# Minibinder mutants against a Luteibacter arabinofuranosidase

The target was the extracellular exo-alpha-L-arabinofuranosidase from Luteibacter.

Target sequence: MKYILLGLLALAGLSGTSGARAQVAPSTAIVSSLTNQCWDVVDYSKDDGAIIQLYPCTGTSNQSWAFQVYAFNAEAPMARIVNVNSGMCAAVESSNPASGAIGLRQHPCNTNDPLQQFTIEAPLRSVTFGTNTFPIPLVARHIVSVATHWCMKADATFYRPFEASGCGETGDQSTRWRMVGI

Starting binder: DKEKAERYENAVKAKIAELAAKGEISSAQAKELREILRHIMRIYLEEGITLEEVKEGVASLIEEAKEEAKQ

The predicted pose of the binder on its target:
């Protein structure tokens, strides 16, 4: 039981540090690095199947998400993403993203549904010094559907987070998501 | 030399802020570059690479960000 801190030396870094204390995850906004908009359940809906959109960040509970980590793929947590307002889980609309953008909706949480399962990965930015290359893990995350292995992506045109076939180049801001405490 | 590293890091932060203010990179890219820079300076102090090698790598990263912002 070491939720407080594994050492007294981390007292100064306790608040504001992302990722270090994710085991008891506080609620966060999920913010697009491309558009600066937040994942938002439309109209504060508590309904099964309500649309999750991108919308200006308001700090309200329909834009507040809890990550329920249930496993790890190597160092990347695997989680259900639960809306604070409705108590429902974000879900990809289809397990077959053969065409077009596949969006998100909320549904009652179901631990056996891979459409509600996501891997939260740190993108790696390679930097080269002379002949040496160093991978640098970034703070912004890729959010990858377990069901499809596609990345959640933002586009200024769609006003919704949607699946795309790849996470893009390491500099691609459209697949980058920042978890900001609220 | 920590003092030399700090002066260089601060100069790069100022350059990143300038690019963001001019709209040549986004605020998200600027934040990411500062994050990467912090890691680079740690590597420089710990791994025995030269400051000249660091400068070349940083210049490359900044140019990549500027090109990405055009898309």
């Amino acid at each position: 039981m070491k939720y407080i801190l594994l050492g007294l030396l981390a007292l100064a870094g306790l608040s504001g540090t992302s990722g270090a204390r994710a085991q008891v995850a506080p609620s966060t906004a999920i913010v697009s690095s491309l558009t600066n908009q937040c994942w938002d359940v439309v109209d504060y809906s508590k309904d099964d199947g309500a649309i999750i959109q991108l919308y200006p960040c308001t700090g309200t509970s329909n834009q507040s998400w809890a990550f329920q980590v249930y496993a790890f793929n190597a160092e990347a947590p695997m989680a259900r993403i639960v809306n604070v307002n409705s108590g429902m889980c974000a879900a990809v609309e289809s397990s077959n993203p053969a065409s077009g953008a596949i969006g998100l909706r909320q549904h009652p949480c179901n631990t056996n549904d891979p459409l509600q399962q996501f891997t939260i990965e740190a993108p790696l930015r390679s930097v080269t010094f002379g002949t040496n290359t160093f991978p640098i893990p970034l703070v912004a995350r890729h959010i990858v559907s377990v069901a499809t292995h596609w990345c959640m992506k933002a586009d200024a045109t769609f006003y919704r987070p949607f699946e795309a076939s790849g996470c893009g180049e390491t500099g691609d801001q459209s697949t980058r998501w920042r978890m900001v405490g609220i | 030399d920590k003092e030399k590293a700090e002066r260089y890091e601060n100069a790069v932060k100022a350059k990143i802020a300038e690019l963001a203010a001019k709209g040549e990179i986004s605020s998200a890219q600027a934040k990411e570059l500062r994050e990467i820079l912090r890691h680079i300076m740690r590597i420089y102090l710990e791994e025995g690479i030269t400051l000249e090698e660091v400068k070349e790598g940083v210049a490359s990263l900044i140019e990549e960000a500027k090109e990405e912002a055009k898309q």

All structures and effects on binding were computed from predictions of the interface, not measured.

## Ile43→Asp

The Ile43→Asp mutant's interaction was predicted to be far weaker than that of the starting design, the first incumbent. Ile43, in the binder's second helix, had rested against target Phe129 and Phe134, whereas the mutant could not be placed reliably. A carboxylate was probably too costly to bury against these aromatic rings.

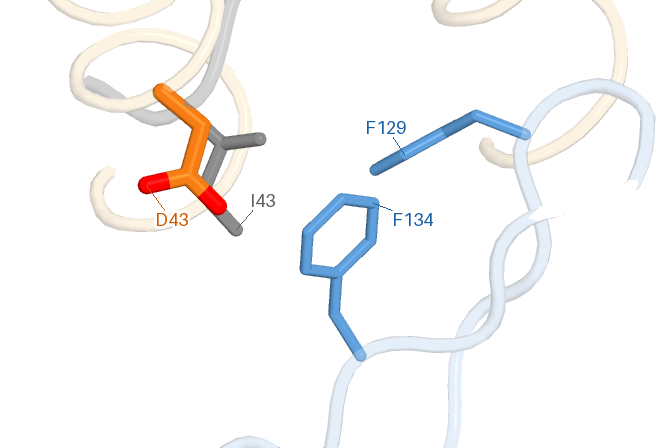
Ile43→Asp overlaid on the earlier pose near target Phe129 and Phe134, with the old side chain gray, the new one orange and target residues blue. Only one of the repeated predictions is pictured each time, with dashes for its possible hydrogen bonds; the text goes by what most predictions agree on, which may be fewer bonds.

## Ser26→Asn

With Ser26→Asn, predicted affinity stayed about level with the incumbent's. Neither side chain made persistent contact with the target from this binder loop, which likely explained the tolerance. The mutation was not kept.

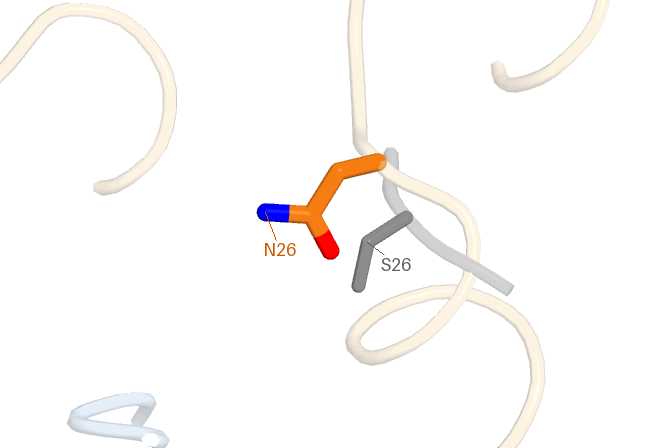
Ser26→Asn, with no target residue near enough to draw.

## Glu35→Gln

A binder carrying Glu35→Gln was expected to underperform the incumbent. Glu35, in the second helix, had lain against target Leu138 and Val139 and hydrogen-bonded to the Val139 backbone. The mutant had no dependable binding mode. Because glutamine is similar in size, the result suggested that the carboxylate mattered, perhaps as the stronger hydrogen-bond acceptor.

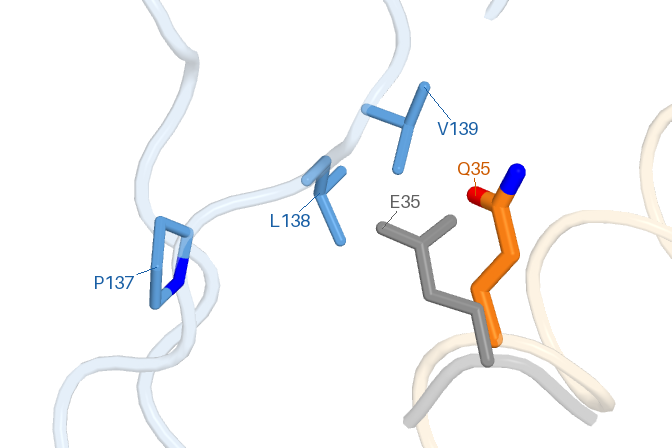
Glu35→Gln beside target Pro137, Leu138 and Val139.

## Leu61→Lys

The Leu61→Lys mutant looked like a much worse binder than the incumbent in the prediction. Leu61, in the third helix, had contacted Arg125 and Val127 on a target strand, and with lysine the pose became uncertain. The mutation probably both weakened nonpolar packing and brought a positive charge near the arginine.

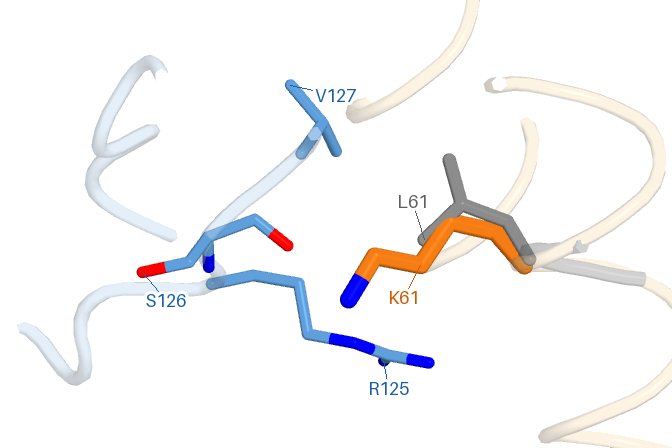
Leu61→Lys overlaid on the earlier pose near target Arg125, Ser126 and Val127.

## Ile36→Gln

The modelled interaction lost much of the incumbent's strength with Ile36→Gln. Ile36, in the second helix, had packed against target Arg125 and Leu138, but no convincing complex emerged for the mutant. A polar amide was presumably a poor match for the leucine and the arginine's aliphatic stem.

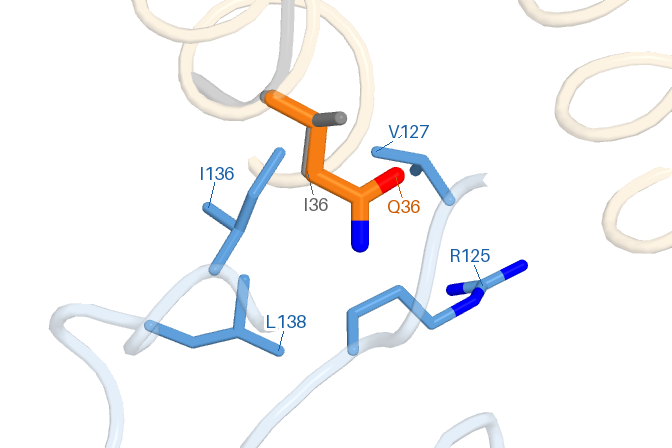
Ile36→Gln overlaid on the earlier pose near target Arg125, Val127, Ile136 and Leu138.

## Lys31→Glu and Gly57→Gln

With Lys31→Glu and Gly57→Gln, predicted affinity rose far above the incumbent's. Lys31, in the second helix, had sat near the like charge of target Arg178, while Glu31 only grazed target Met1. In the third helix, Gly57 had scarcely reached target Thr128 and Phe129. Gln57 packed against Val127 and Phe129 and hydrogen-bonded to the Thr128 backbone, although binder Leu61 loosened its contact with Val127.

Relieving repulsion and filling a gap could both have helped, and this mutant did not separate them. It became the incumbent.

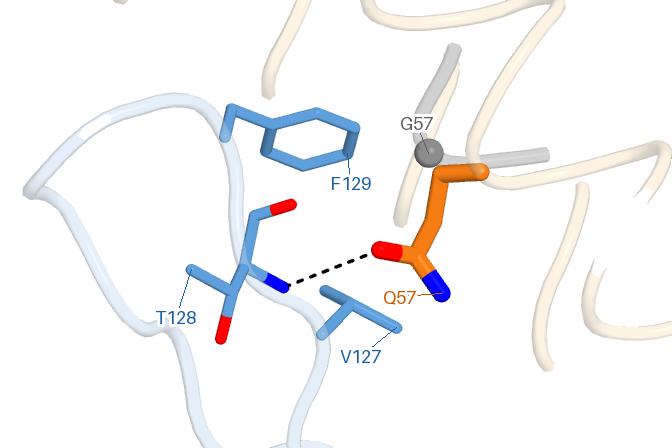
Gly57→Gln beside target Val127, Thr128 and Phe129.

## Ile40→Val

With Ile40→Val included, the binder was expected to track the new incumbent closely. Both residues contacted target Val127 and Phe129 from the second helix, so the smaller branched side chain apparently sufficed. Ile40 was retained.

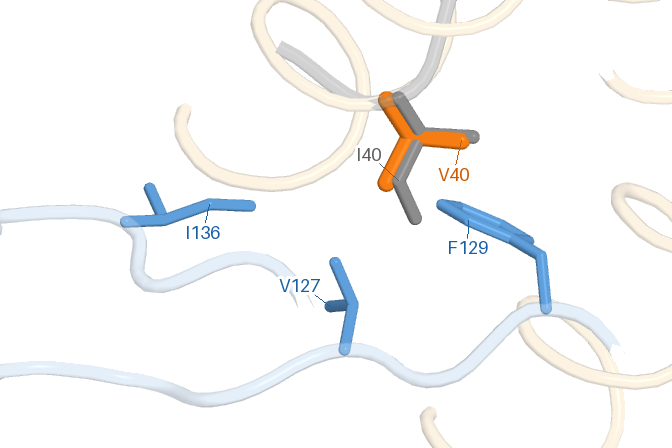
Ile40→Val beside target Val127, Phe129 and Ile136.

## Glu47→Lys and Gln57→Gly

The mutant combining Glu47→Lys and Gln57→Gly was modelled as a far poorer binder than the incumbent. Glu47, in a binder loop, had leaned on target Phe134, which Lys47 only brushed. Restoring glycine removed the hydrogen bond to target Thr128 and most of the packing at position 57. Binder Leu61 regained target Val127, but Ile40 lost it and Ile43 lost target Phe129. The outcome was consistent with a role for Gln57, though Lys47 may have shared the cost.

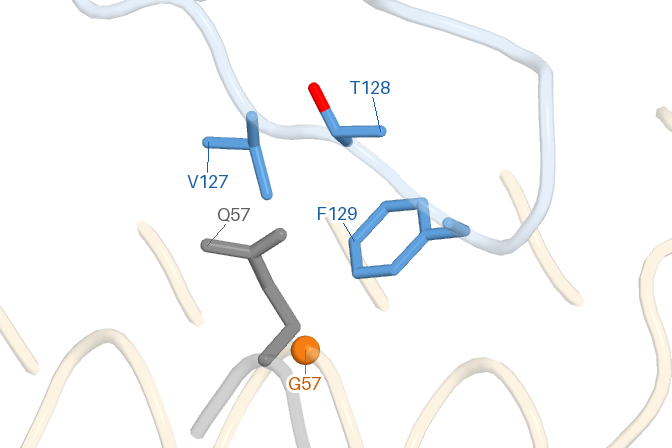
Gln57→Gly beside target Val127, Thr128 and Phe129.

## Ala28→Met and Glu32→Met

With Ala28→Met and Glu32→Met, the computed interaction was weaker than the incumbent's. In the second helix, Ala28 had touched target Ser33, while Glu32 had contacted Leu138, hydrogen-bonded to Gln173 and formed a salt bridge with Arg176.

The mutant adopted a different pose, with Met28 against target Leu11, Thr28, Phe67 and Met179, and Met32 against Val139, Arg141 and Met179. Either the lost polar anchor or the added bulk at position 28 could have displaced it.

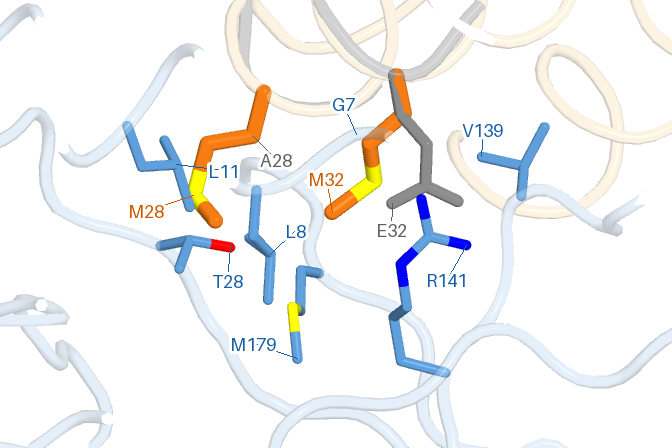
Ala28→Met and Glu32→Met, with the old binder overlaid on the new pose, near target Leu11, Thr28, Val139, Arg141 and Met179.

## Glu35→Arg and Glu47→Asp

Predicted affinity sank far below the incumbent's with Glu35→Arg and Glu47→Asp. Glu35 had engaged target Leu138 and Val139, and Glu47 target Phe134, but the mutant yielded no trustworthy pose. Given the glutamine result, charge reversal at position 35 was a plausible cause, although the shorter Asp47 was not tested alone.

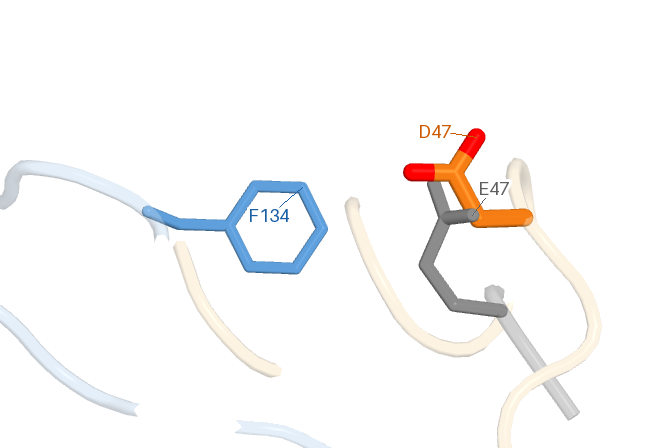
Glu47→Asp beside target Phe134.

## Gln57→Ser

A binder containing Gln57→Ser was predicted to fall short of the incumbent. Serine still touched target Phe129 but lost Val127 and the hydrogen bond to the Thr128 backbone. This single mutation isolated a contribution from Gln57, whose length probably let its amide reach the target strand.

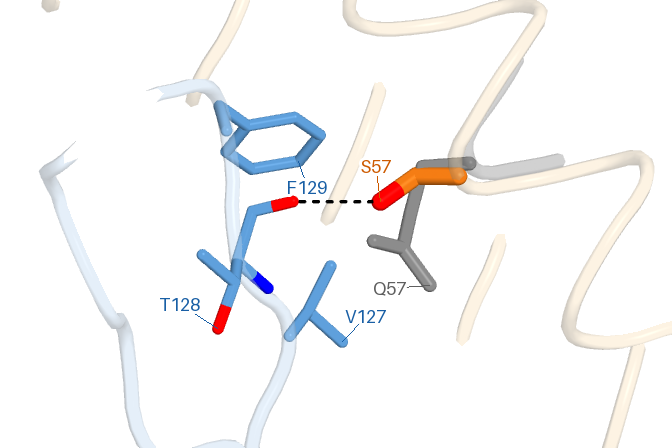
Gln57→Ser beside target Val127, Thr128 and Phe129.

## Glu32→Trp and Glu35→Ile

The mutant with Glu32→Trp and Glu35→Ile appeared, in the model, to bind much worse than the incumbent. The glutamates had made polar contacts with target Gln173, Arg176 and the Val139 backbone, and without them the binder's placement was unresolved. The hydrophobic replacements presumably could not satisfy those partners, though their separate effects were unknown.

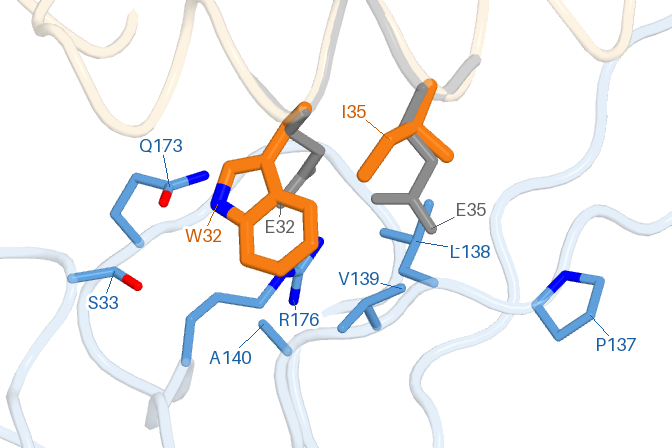
Glu32→Trp and Glu35→Ile overlaid on the earlier pose near target Leu138, Val139, Gln173 and Arg176.

## Leu61→Phe

The Leu61→Phe mutant's predicted interaction gained strength over the incumbent's. Leu61 had by then only skimmed target Arg125 and Val127, whereas Phe61 packed against both. The larger ring probably filled the space better, and aromatic faces pair well with arginine.

Elsewhere, binder Ile36 exchanged target Leu138 for Ile136, Ile40 lost target Phe129, and His39 gained packing and a backbone hydrogen bond with target Pro137. This mutant became the incumbent.

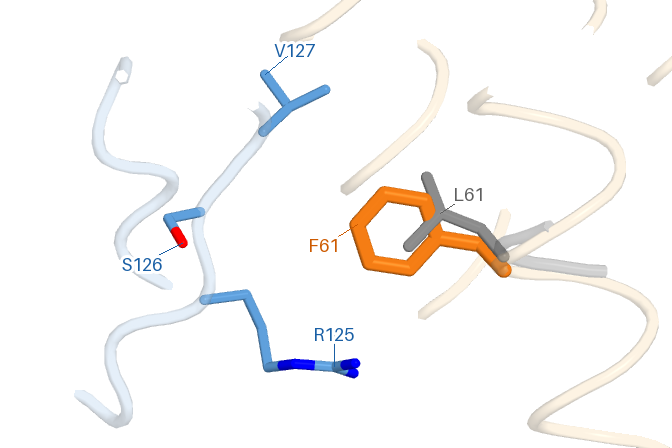
Leu61→Phe beside target Arg125, Ser126 and Val127.

## His39→Glu

His39→Glu left the expected affinity roughly at the incumbent's level. From the second helix, Glu39 kept contact with target Ile136 but lost the packing and hydrogen bond with Pro137. Binder Glu32 also lost a salt bridge to target Arg125, and Glu35 its contact with target Leu138. The contacts did not explain why this cost so little. His39 was retained.

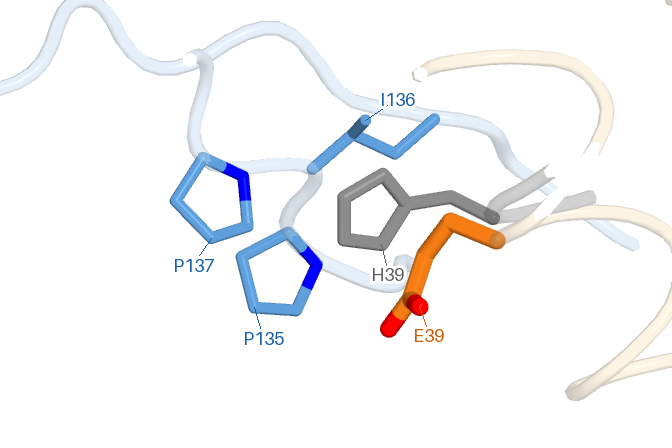
His39→Glu beside target Pro135, Ile136 and Pro137.

## Glu35→Arg and His39→Phe

With Glu35→Arg and His39→Phe present, the binder was predicted to trail the incumbent by a wide margin. Arg35 still touched target Val139, but lost its backbone hydrogen bond and Leu138, and lay near the like charge of target Arg178. Phe39 spread across target Phe134, Pro135, Ile136 and Pro137 without histidine's hydrogen bond. Earlier results pointed toward Arg35 as the liability, but Phe39 could not be excluded.

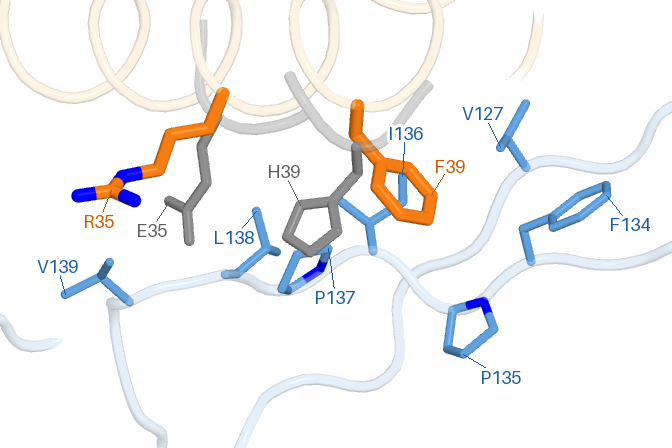
Glu35→Arg and His39→Phe beside target Phe134 through Val139.

## Final design and target preferences

The best design carried Lys31→Glu, Gly57→Gln and Leu61→Phe, and was predicted to bind far better than the start. In its confidently modelled interface, Glu31 also hydrogen-bonded to target Tyr3.

Final binder: DKEKAERYENAVKAKIAELAAKGEISSAQAEELREILRHIMRIYLEEGITLEEVKEQVASFIEEAKEEAKQ

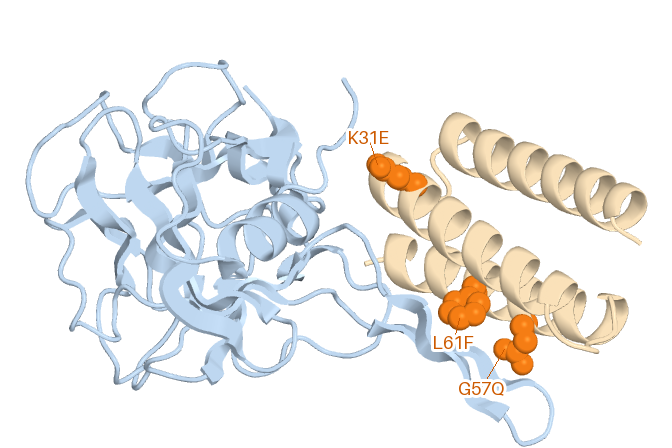
The final complex, with the target pale blue, the binder pale orange and the mutated side chains as orange spheres.

The predictions favored nonpolar binder residues at positions 36, 40 and 43, facing target Ile136, Val127, Phe129 and Phe134. Along the target strand, they preferred an aromatic ring at 61, against Arg125 and Val127, and a long glutamine at 57 that reached the Thr128 backbone.

Around these residues, they favored glutamates: binder Glu35 at the target's Val139 backbone and, less conclusively, Glu32 at Arg125, Gln173 and Arg176. Glu31 was never tested alone, and Glu64, which paired with target Arg125, was never varied. Positions 26, 39 and 40 tolerated the single mutations tried.

The changes to avoid, by these predictions, were polar or charged residues at 36, 43 or 61, a short side chain at 57, replacement of Glu35 and, probably, positive charge near the target's arginines.